Client: The target is an addiction module protein from Pseudidiomarina, possibly one domain of it, and the binder is a nanobody of 123 residues. Both are numbered sequentially along the chains shown.
Target sequence: MNLDAILRDPSAAYEKPDDILNDSNLSYDEKLEVLEQWEYDALELQVATDENMPGAKEVPLDDILAAKKKLKTKKPLK
Starting nanobody sequence: QVKLEESGGGSVQAGGSLRLSCAASGHIYSLYIMGWFRQVPGKEREGVARILTRYGTTWYADSVRDRFTISQDNAKNTVYLQMNSLKLEDTAIYYCTLLYTPSEDYYGLERVWGQGTQVTVSS
How does the starting design sit?

Consultant: It lies across helical stretches of the target. From CDR1, Tyr32 packs on the target's Leu43 and Leu65, and Ile33 on Leu43 and Gln46. From CDR2, Leu52 meets Leu43 and Glu44, Tyr55 stacks against Tyr40, and Trp59 covers Val47 and Ala48. Arg54 forms a salt bridge with Glu39, though it is near Lys68, which has the same charge. From CDR3, Asp105 pairs with Lys69 and Leu109 rests on Leu61 and Leu65. Every structure and every binding outcome discussed here is computed; nothing has been measured.

Client: Take Trp59Tyr in CDR2, where the parent sequence's Trp lies on target residues Val47 and Ala48. Is this mutant predicted to lose affinity?

Consultant: No, it is predicted to gain affinity, so Tyr59 enters the parent sequence. Tyr59 still packs on Val47 and adds a hydrogen bond to the target's Glu44. The likely benefit is that Tyr keeps an aromatic ring while offering a hydroxyl to a polar neighbour.

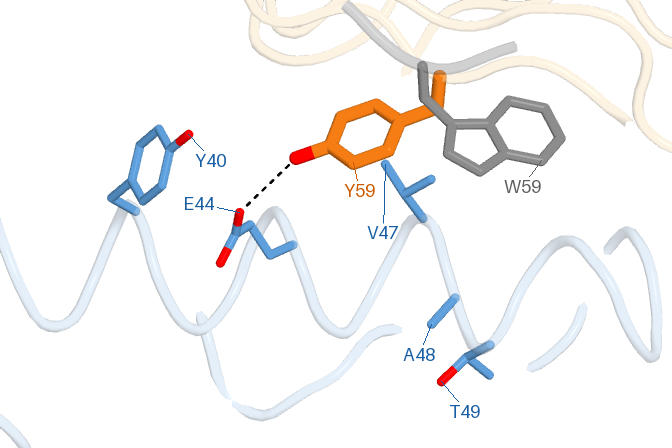
Close-up of Trp59Tyr, with the old side chain in gray, the new one in orange and target residues including Glu44 and Val47 in blue. These views use one predicted model apiece and draw its polar contacts as dashes; the text goes by what most predictions agree on, which may be fewer bonds.

Client: Now Ile33Phe in CDR1 together with Tyr59Trp. Ile33 packs on the target's Leu43 and Gln46; Tyr59 holds Glu44 and Val47. Real talk, is the pair bad news for predicted binding?

Consultant: Yes, predicted binding suffers badly. The model doesn't settle on a reliable pose, so there are no new contacts to read. Since Tyr59Trp alone just restores the starting design, which ranks only plainly lower, most of the predicted damage seems to come from Phe33. Its larger ring may not fit where Ile does.

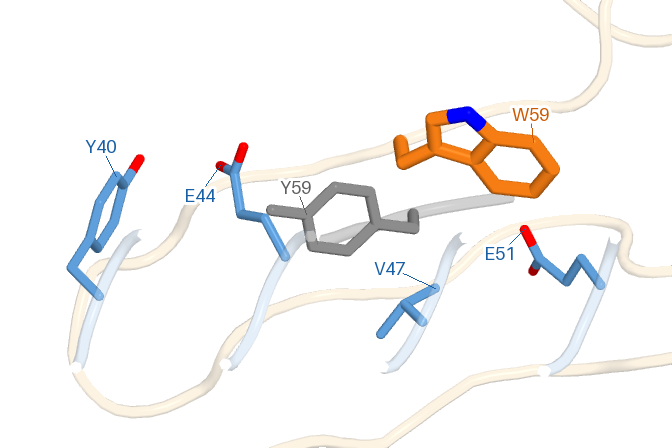
Close-up of Tyr59Trp, with target residues Tyr40, Glu44, Val47 and Glu51.

Client: Leu99Pro is in CDR3, where Leu99 packs on the target's Gln46. Is this mutant predicted to bind worse than the parent sequence?

Consultant: Yes, far worse by prediction, and its placement on the target can't be trusted. Proline restricts the backbone as well as replacing the side chain, so a disturbed CDR3 loop is a plausible cause.

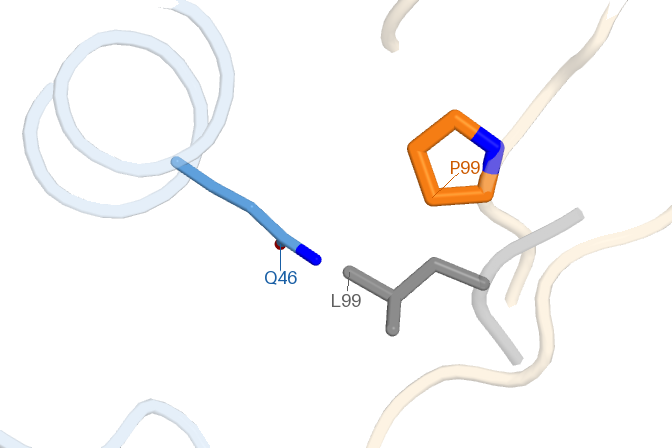
Close-up of Leu99Pro, with target residue Gln46.

Client: Thr57Phe in CDR2 replaces a side chain that hydrogen-bonds to the target's Tyr40. Is it worth pursuing for binding?

Consultant: No, it is predicted to bind worse. Phe57 packs on Tyr40, and the binder's Arg50 gains packing on Val47, but the hydrogen bond is gone. Phe has no polar group to replace it, and the extra packing apparently doesn't compensate.

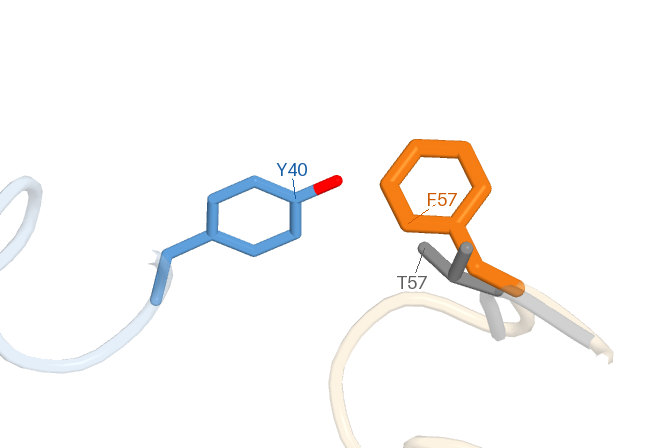
Close-up of Thr57Phe, with target residue Tyr40.

Client: Identify the impact of Tyr32Arg on predicted binding strength. In CDR1, the parent's Tyr32 packs on target residues Leu43 and Leu65.

Consultant: Predicted binding strength decreases. Arg32 gains a salt bridge with the target's Glu39 and still packs on Leu43, while the binder's Tyr107 picks up Lys69. However, Arg32 loses Leu65 and sits close to Lys68. Repulsion between those two positive charges may offset the new salt bridge.

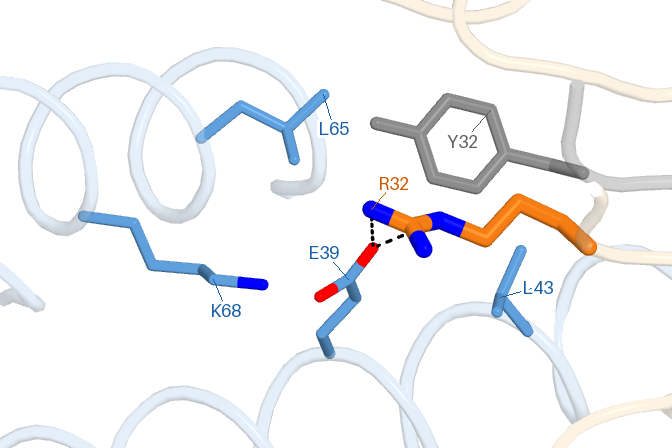
Close-up of Tyr32Arg, with target residues Glu39, Leu43, Leu65 and Lys68.

Client: Suppose the parent sequence acquires Leu52Gln in CDR2 and Thr101Tyr in CDR3. Leu52 now packs on the target's Tyr40 and Leu43, and Thr101 only grazes Leu65. Which way would predicted binding move?

Consultant: Sharply downward. No dependable pose emerges, so the contacts don't explain the fall. Gln is more polar than Leu and might suit Leu43 poorly, but this mutant can't separate that substitution from Thr101Tyr.

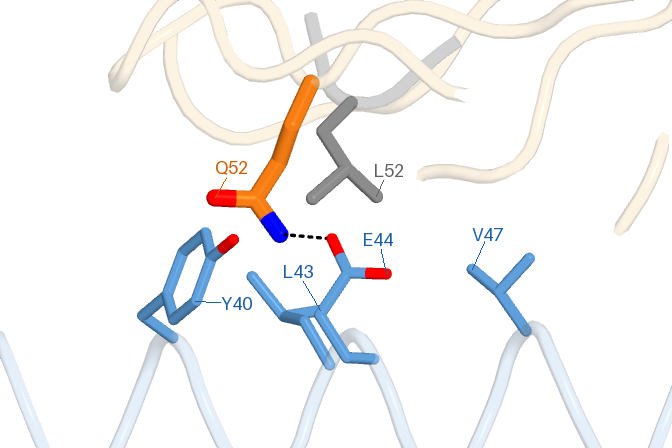
Close-up of Leu52Gln, with target residues Tyr40, Leu43, Glu44 and Val47.

Client: Consider Leu52Asn, Tyr107Arg and Leu109Tyr together. Leu52 packs on target residues Tyr40 and Leu43, while in CDR3 Tyr107 lies on Ala66 and Leu109 on Leu61. Does this mutant lose predicted affinity?

Consultant: Yes, a large loss is predicted, again without a pose firm enough to interpret. Three contact residues change at once, two of them from hydrophobic or aromatic to polar or charged. That could weaken the greasy part of the interface, but no single substitution can be blamed.

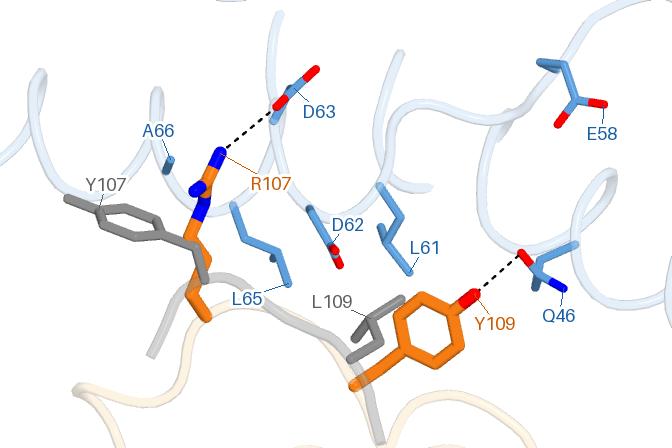
Close-up of Leu109Tyr and Tyr107Arg, with target residues including Leu61, Asp62 and Ala66.

Client: Real talk, is Tyr32Asp with Tyr55Leu bad news for predicted binding? Tyr32 packs on the target's Leu43 and Leu65, and Tyr55 in CDR2 on Tyr40.

Consultant: Yes, the mutant is predicted to bind far worse, and the modelled complex is too uncertain to show what replaces those contacts. Asp puts a charge where Tyr met two leucines, and Leu removes an aromatic ring from beside Tyr40. Either could hurt; the pair leaves their shares unknown.

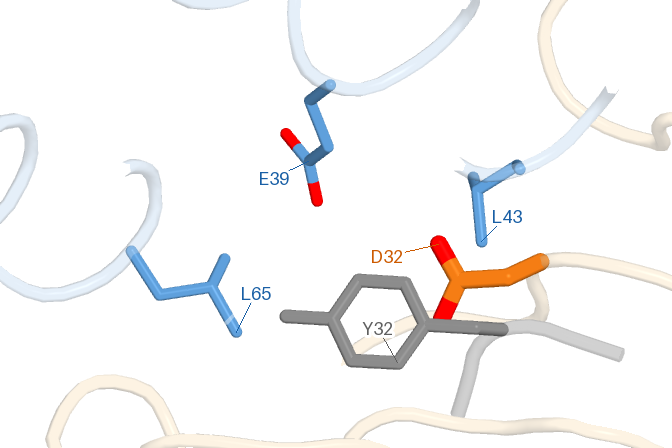
Close-up of Tyr32Asp, with target residues Glu39, Leu43 and Leu65.

Client: What about Tyr55Val alone, at the residue that packs on the target's Tyr40? Is it predicted to be worse than the parent sequence?

Consultant: Yes, far worse. The model gives no trustworthy arrangement for Val55, but here the drop belongs to one substitution. Val is smaller and has no ring, so it probably can't cover Tyr40 as Tyr does.

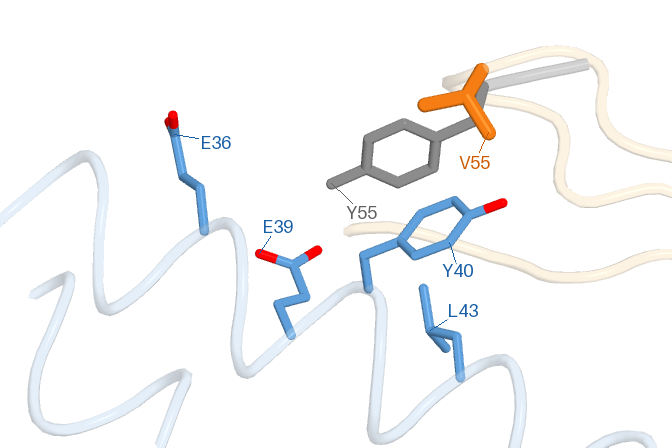
Close-up of Tyr55Val, laid onto the earlier design's pose, with target residues Glu36, Glu39, Tyr40 and Leu43.

Client: Is the triple mutant Leu52Val, Tyr59His and Leu109Ile worth pursuing for binding? Leu52 packs on target residues Tyr40 and Leu43, Tyr59 packs on Val47 and hydrogen-bonds to Glu44, and Leu109 packs on Leu61.

Consultant: No, it is predicted to bind much worse, and its pose is unreliable. Val and Ile stay hydrophobic, so lost greasiness isn't an obvious explanation. His59 may serve Val47 and Glu44 less well than Tyr, but nothing here isolates it.

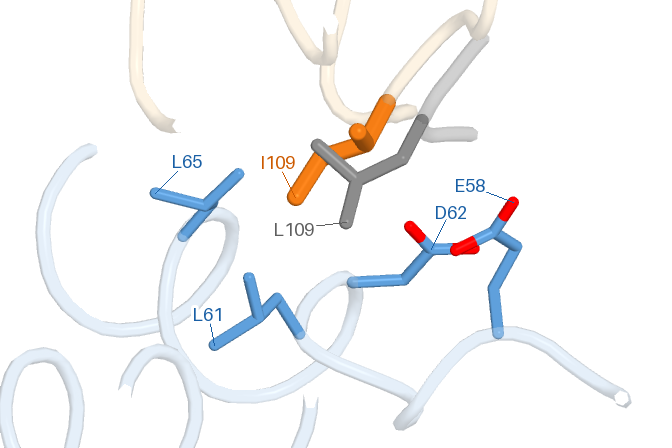
Close-up of Leu109Ile, with target residues Glu58, Leu61, Asp62 and Leu65.

Client: Identify the impact of Leu52Gln by itself, with Leu52 still packing on the target's Tyr40 and Leu43.

Consultant: Predicted binding strength falls steeply. There is no solid pose for Gln52, but this substitution is now shown to be damaging without Thr101Tyr. The likely problem is a polar side chain replacing a hydrophobic one beside Leu43.

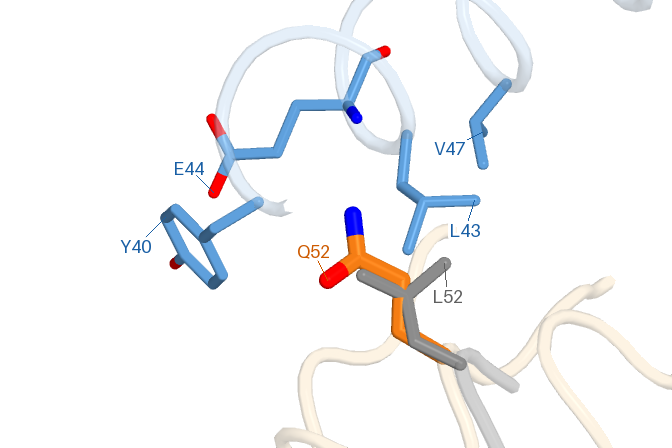
Close-up of Leu52Gln as a single substitution, with target residues Tyr40, Leu43, Glu44 and Val47.

Client: Now suppose the parent sequence acquires Tyr32Leu, Tyr55Trp and Leu109Thr. Tyr32 packs on the target's Leu43 and Leu65, Tyr55 on Tyr40, and Leu109 on Leu61. Which direction would predicted binding take?

Consultant: Upward, so all three substitutions join the parent sequence. Trp55 spreads over the target's Glu39, Tyr40 and Leu43. Thr109 keeps Leu61 and makes hydrogen bonds to Asp62 through both its side chain and its backbone. Leu32 makes only light contact, while Ile33 gains Val47. The broader aromatic surface and the added polar contacts are plausible contributors, but the gain belongs to the trio.

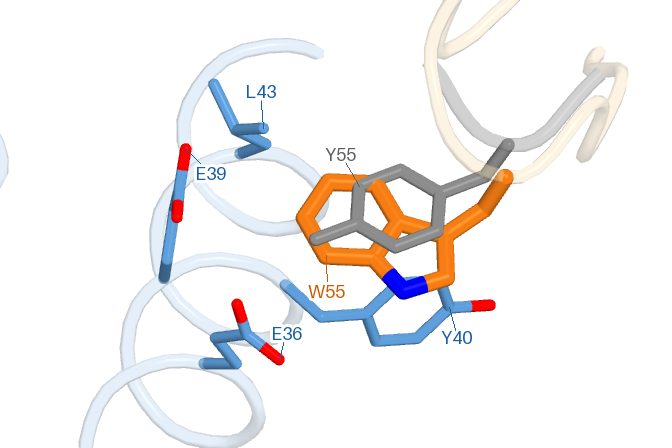
Close-up of Tyr55Trp, with target residues Glu36, Glu39, Tyr40 and Leu43.

Client: Does the mutant with Leu99Phe, Tyr107His and Gly108Met lose predicted affinity? In the parent, Leu99 lightly touches the target's Gln46 and Leu61, Tyr107 packs on Ala66 and Lys69, and Gly108 brushes Asp62.

Consultant: Yes, a large loss is predicted. The new side chains can't be placed with confidence, so the contacts offer no explanation. Two of the substitutions add bulk, which might crowd CDR3, but the three effects can't be separated.

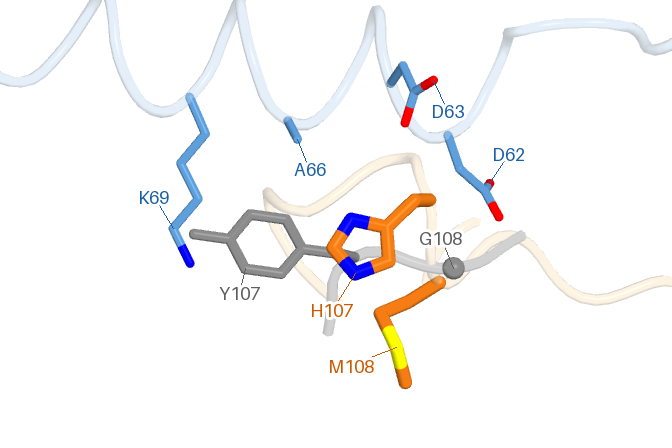
Close-up of Tyr107His and Gly108Met, laid onto the earlier design's pose, with target residues Asp62, Asp63, Ala66 and Lys69.

Client: Real talk, is Leu52Ile with Gly108Lys bad news for predicted binding? Leu52 packs on the target's Tyr40 and Leu43, and Gly108 barely reaches Asp62.

Consultant: No, good news: predicted binding rises, and both substitutions are carried forward. Ile52 packs on Leu43 and Glu44, Lys108 still only skims Asp62, and Arg54 loses its salt bridge with Glu39. Ile preserves the hydrophobic character at position 52, and Lys brings a positive charge near an acidic residue. Either may help, but the contacts don't settle which.

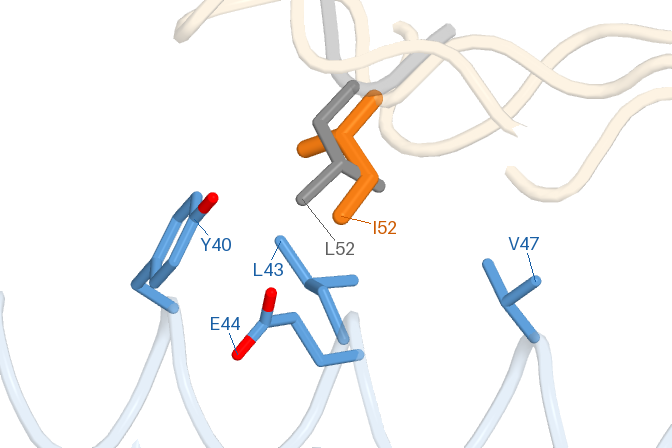
Close-up of Leu52Ile, with target residues Tyr40, Leu43, Glu44 and Val47.

Client: Next, Leu99Ile, Glu104Gln and Tyr107His, all in CDR3. Leu99 lightly touches target residues Leu43, Gln46 and Leu61, Glu104 forms a salt bridge with Lys69, and Tyr107 packs on Ala66. Is this mutant predicted to be worse than the parent sequence?

Consultant: Yes, far worse. The binder shifts on the target: Ile99 now packs on Val47, while Gln104 and His107 hold no steady contact. Gln lacks the negative charge that paired with Lys69, which may contribute, but the shift and the three substitutions come as a package.

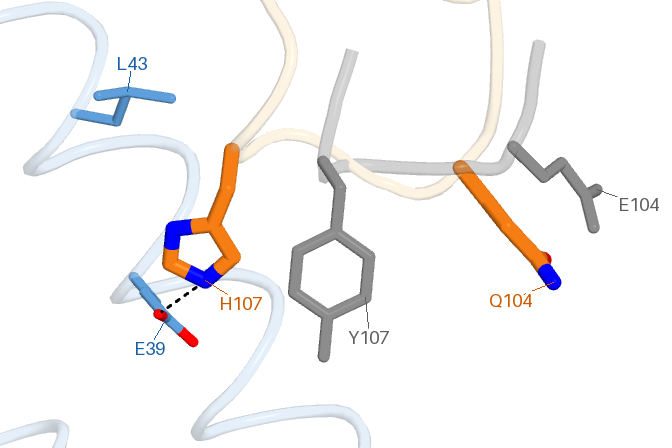
Close-up of Tyr107His and Glu104Gln, with the old binder laid onto the new pose and target residues Glu39 and Leu43.

Client: Is Trp55Tyr with Tyr106Leu worth pursuing for binding? Trp55 covers the target's Glu39, Tyr40 and Leu43, and Tyr106 in CDR3 packs on Lys69.

Consultant: No, it is predicted to bind worse. Tyr55 reaches only Tyr40, and Leu106 has no lasting contact. Tyr107 gains Lys69, but Thr57 loses its packing on Tyr40. The smaller aromatic surface at 55 is a reasonable suspect, though Tyr106Leu may share the blame.

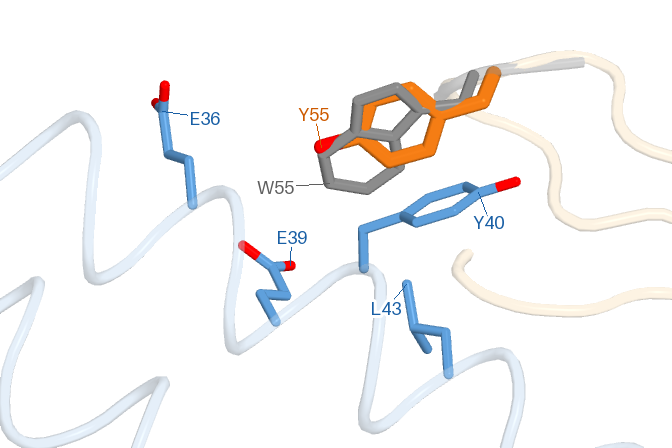
Close-up of Trp55Tyr, with target residues Glu36, Glu39, Tyr40 and Leu43.

Client: Identify the predicted impact of Leu99Gln plus Tyr107Leu. Leu99 makes only slight contact with the target's Leu43, Gln46 and Leu61, and Tyr107 packs on Ala66.

Consultant: Predicted binding strength is essentially unaffected, so the parent sequence stays. Gln99 packs on Gln46 and Leu107 on Leu65 and Lys69, while Thr109 loses its hydrogen bond to Asp62. The new packing may balance that loss.

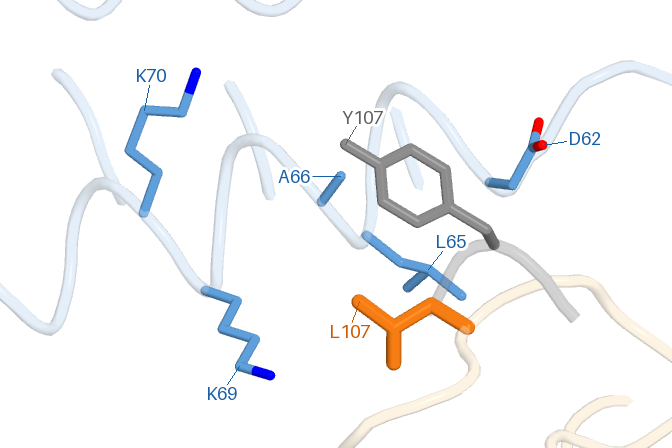
Close-up of Tyr107Leu, with target residues Asp62, Leu65, Ala66, Lys69 and Lys70.

Client: If the parent sequence acquires Leu31Ile in CDR1, where Leu31 has no steady contact with the target, where would predicted binding go?

Consultant: Probably nowhere; it stays about level, and the parent sequence is kept. Ile31 doesn't engage the target either, although Leu32 gains packing on Leu43. Swapping similar hydrophobic residues away from the contact surface would be expected to matter little.

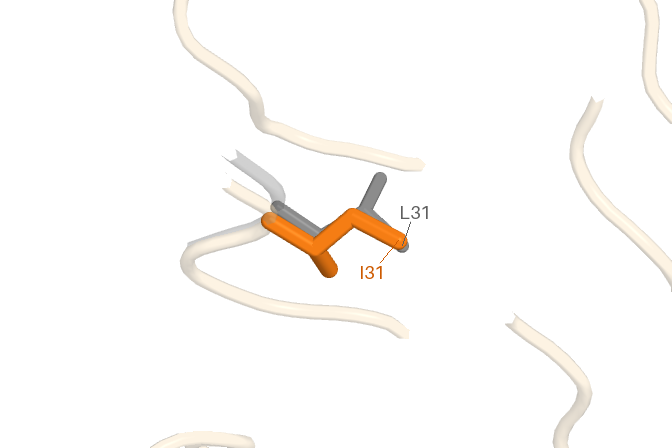
Close-up of Leu31Ile, with no target residue close enough to be drawn.

Client: Which sequence stands as the overall best?

Consultant: The parent sequence that took in Leu52Ile and Gly108Lys. It also carries Tyr32Leu, Tyr55Trp, Trp59Tyr and Leu109Thr, and is predicted to bind far better than the starting design.
Final nanobody sequence: QVKLEESGGGSVQAGGSLRLSCAASGHIYSLLIMGWFRQVPGKEREGVARIITRWGTTYYADSVRDRFTISQDNAKNTVYLQMNSLKLEDTAIYYCTLLYTPSEDYYKTERVWGQGTQVTVSS

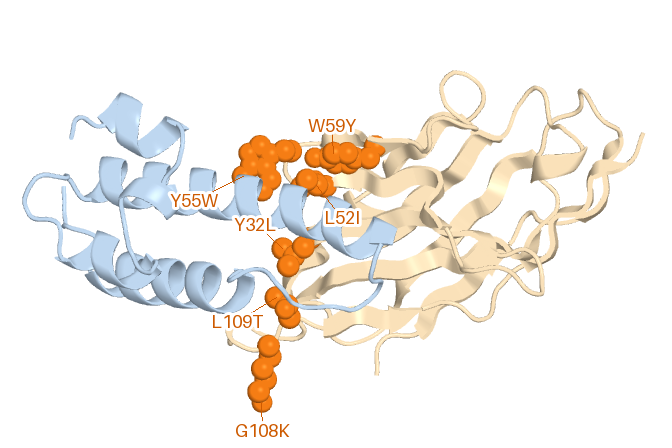
The whole final complex, with the target in pale blue, the binder in pale orange and the side chains that differ from the start as orange spheres.

Client: So what does this target want from a binder?

Consultant: The predictions favor a hydrophobic and aromatic core around the target's Tyr40, Leu43 and Val47, edged with well-placed polar groups. At position 33, they favor Ile over Phe. At 52, Leu and Ile both work against Leu43, while Gln is strongly disfavored; Asn and Val appear only in losing combinations. Position 55 wants a broad aromatic: Tyr serves, Trp accompanies a gain, and Val alone fails badly in the predictions.

Around that core, Thr57 is favored over Phe for its hydrogen bond to Tyr40, and Tyr59 over Trp for its bond to Glu44. At 32, Arg near Lys68 is best avoided; Leu belongs to a winning combination. Thr109 bonds with Lys57 and Asp62 in the final model, but its own value is unproven.

Charges should face their opposites. Glu104 pairs with Lys69, Arg50 with Glu51, Arg54 with Glu36 and Arg111 with Asp50. Keeping these pairs is sensible, though none was tested alone. In CDR3, proline at 99 is to be avoided, whereas Gln there is tolerated alongside Leu107. His107 appears only in mutants predicted to be far worse, always with other changes, so its own effect remains open.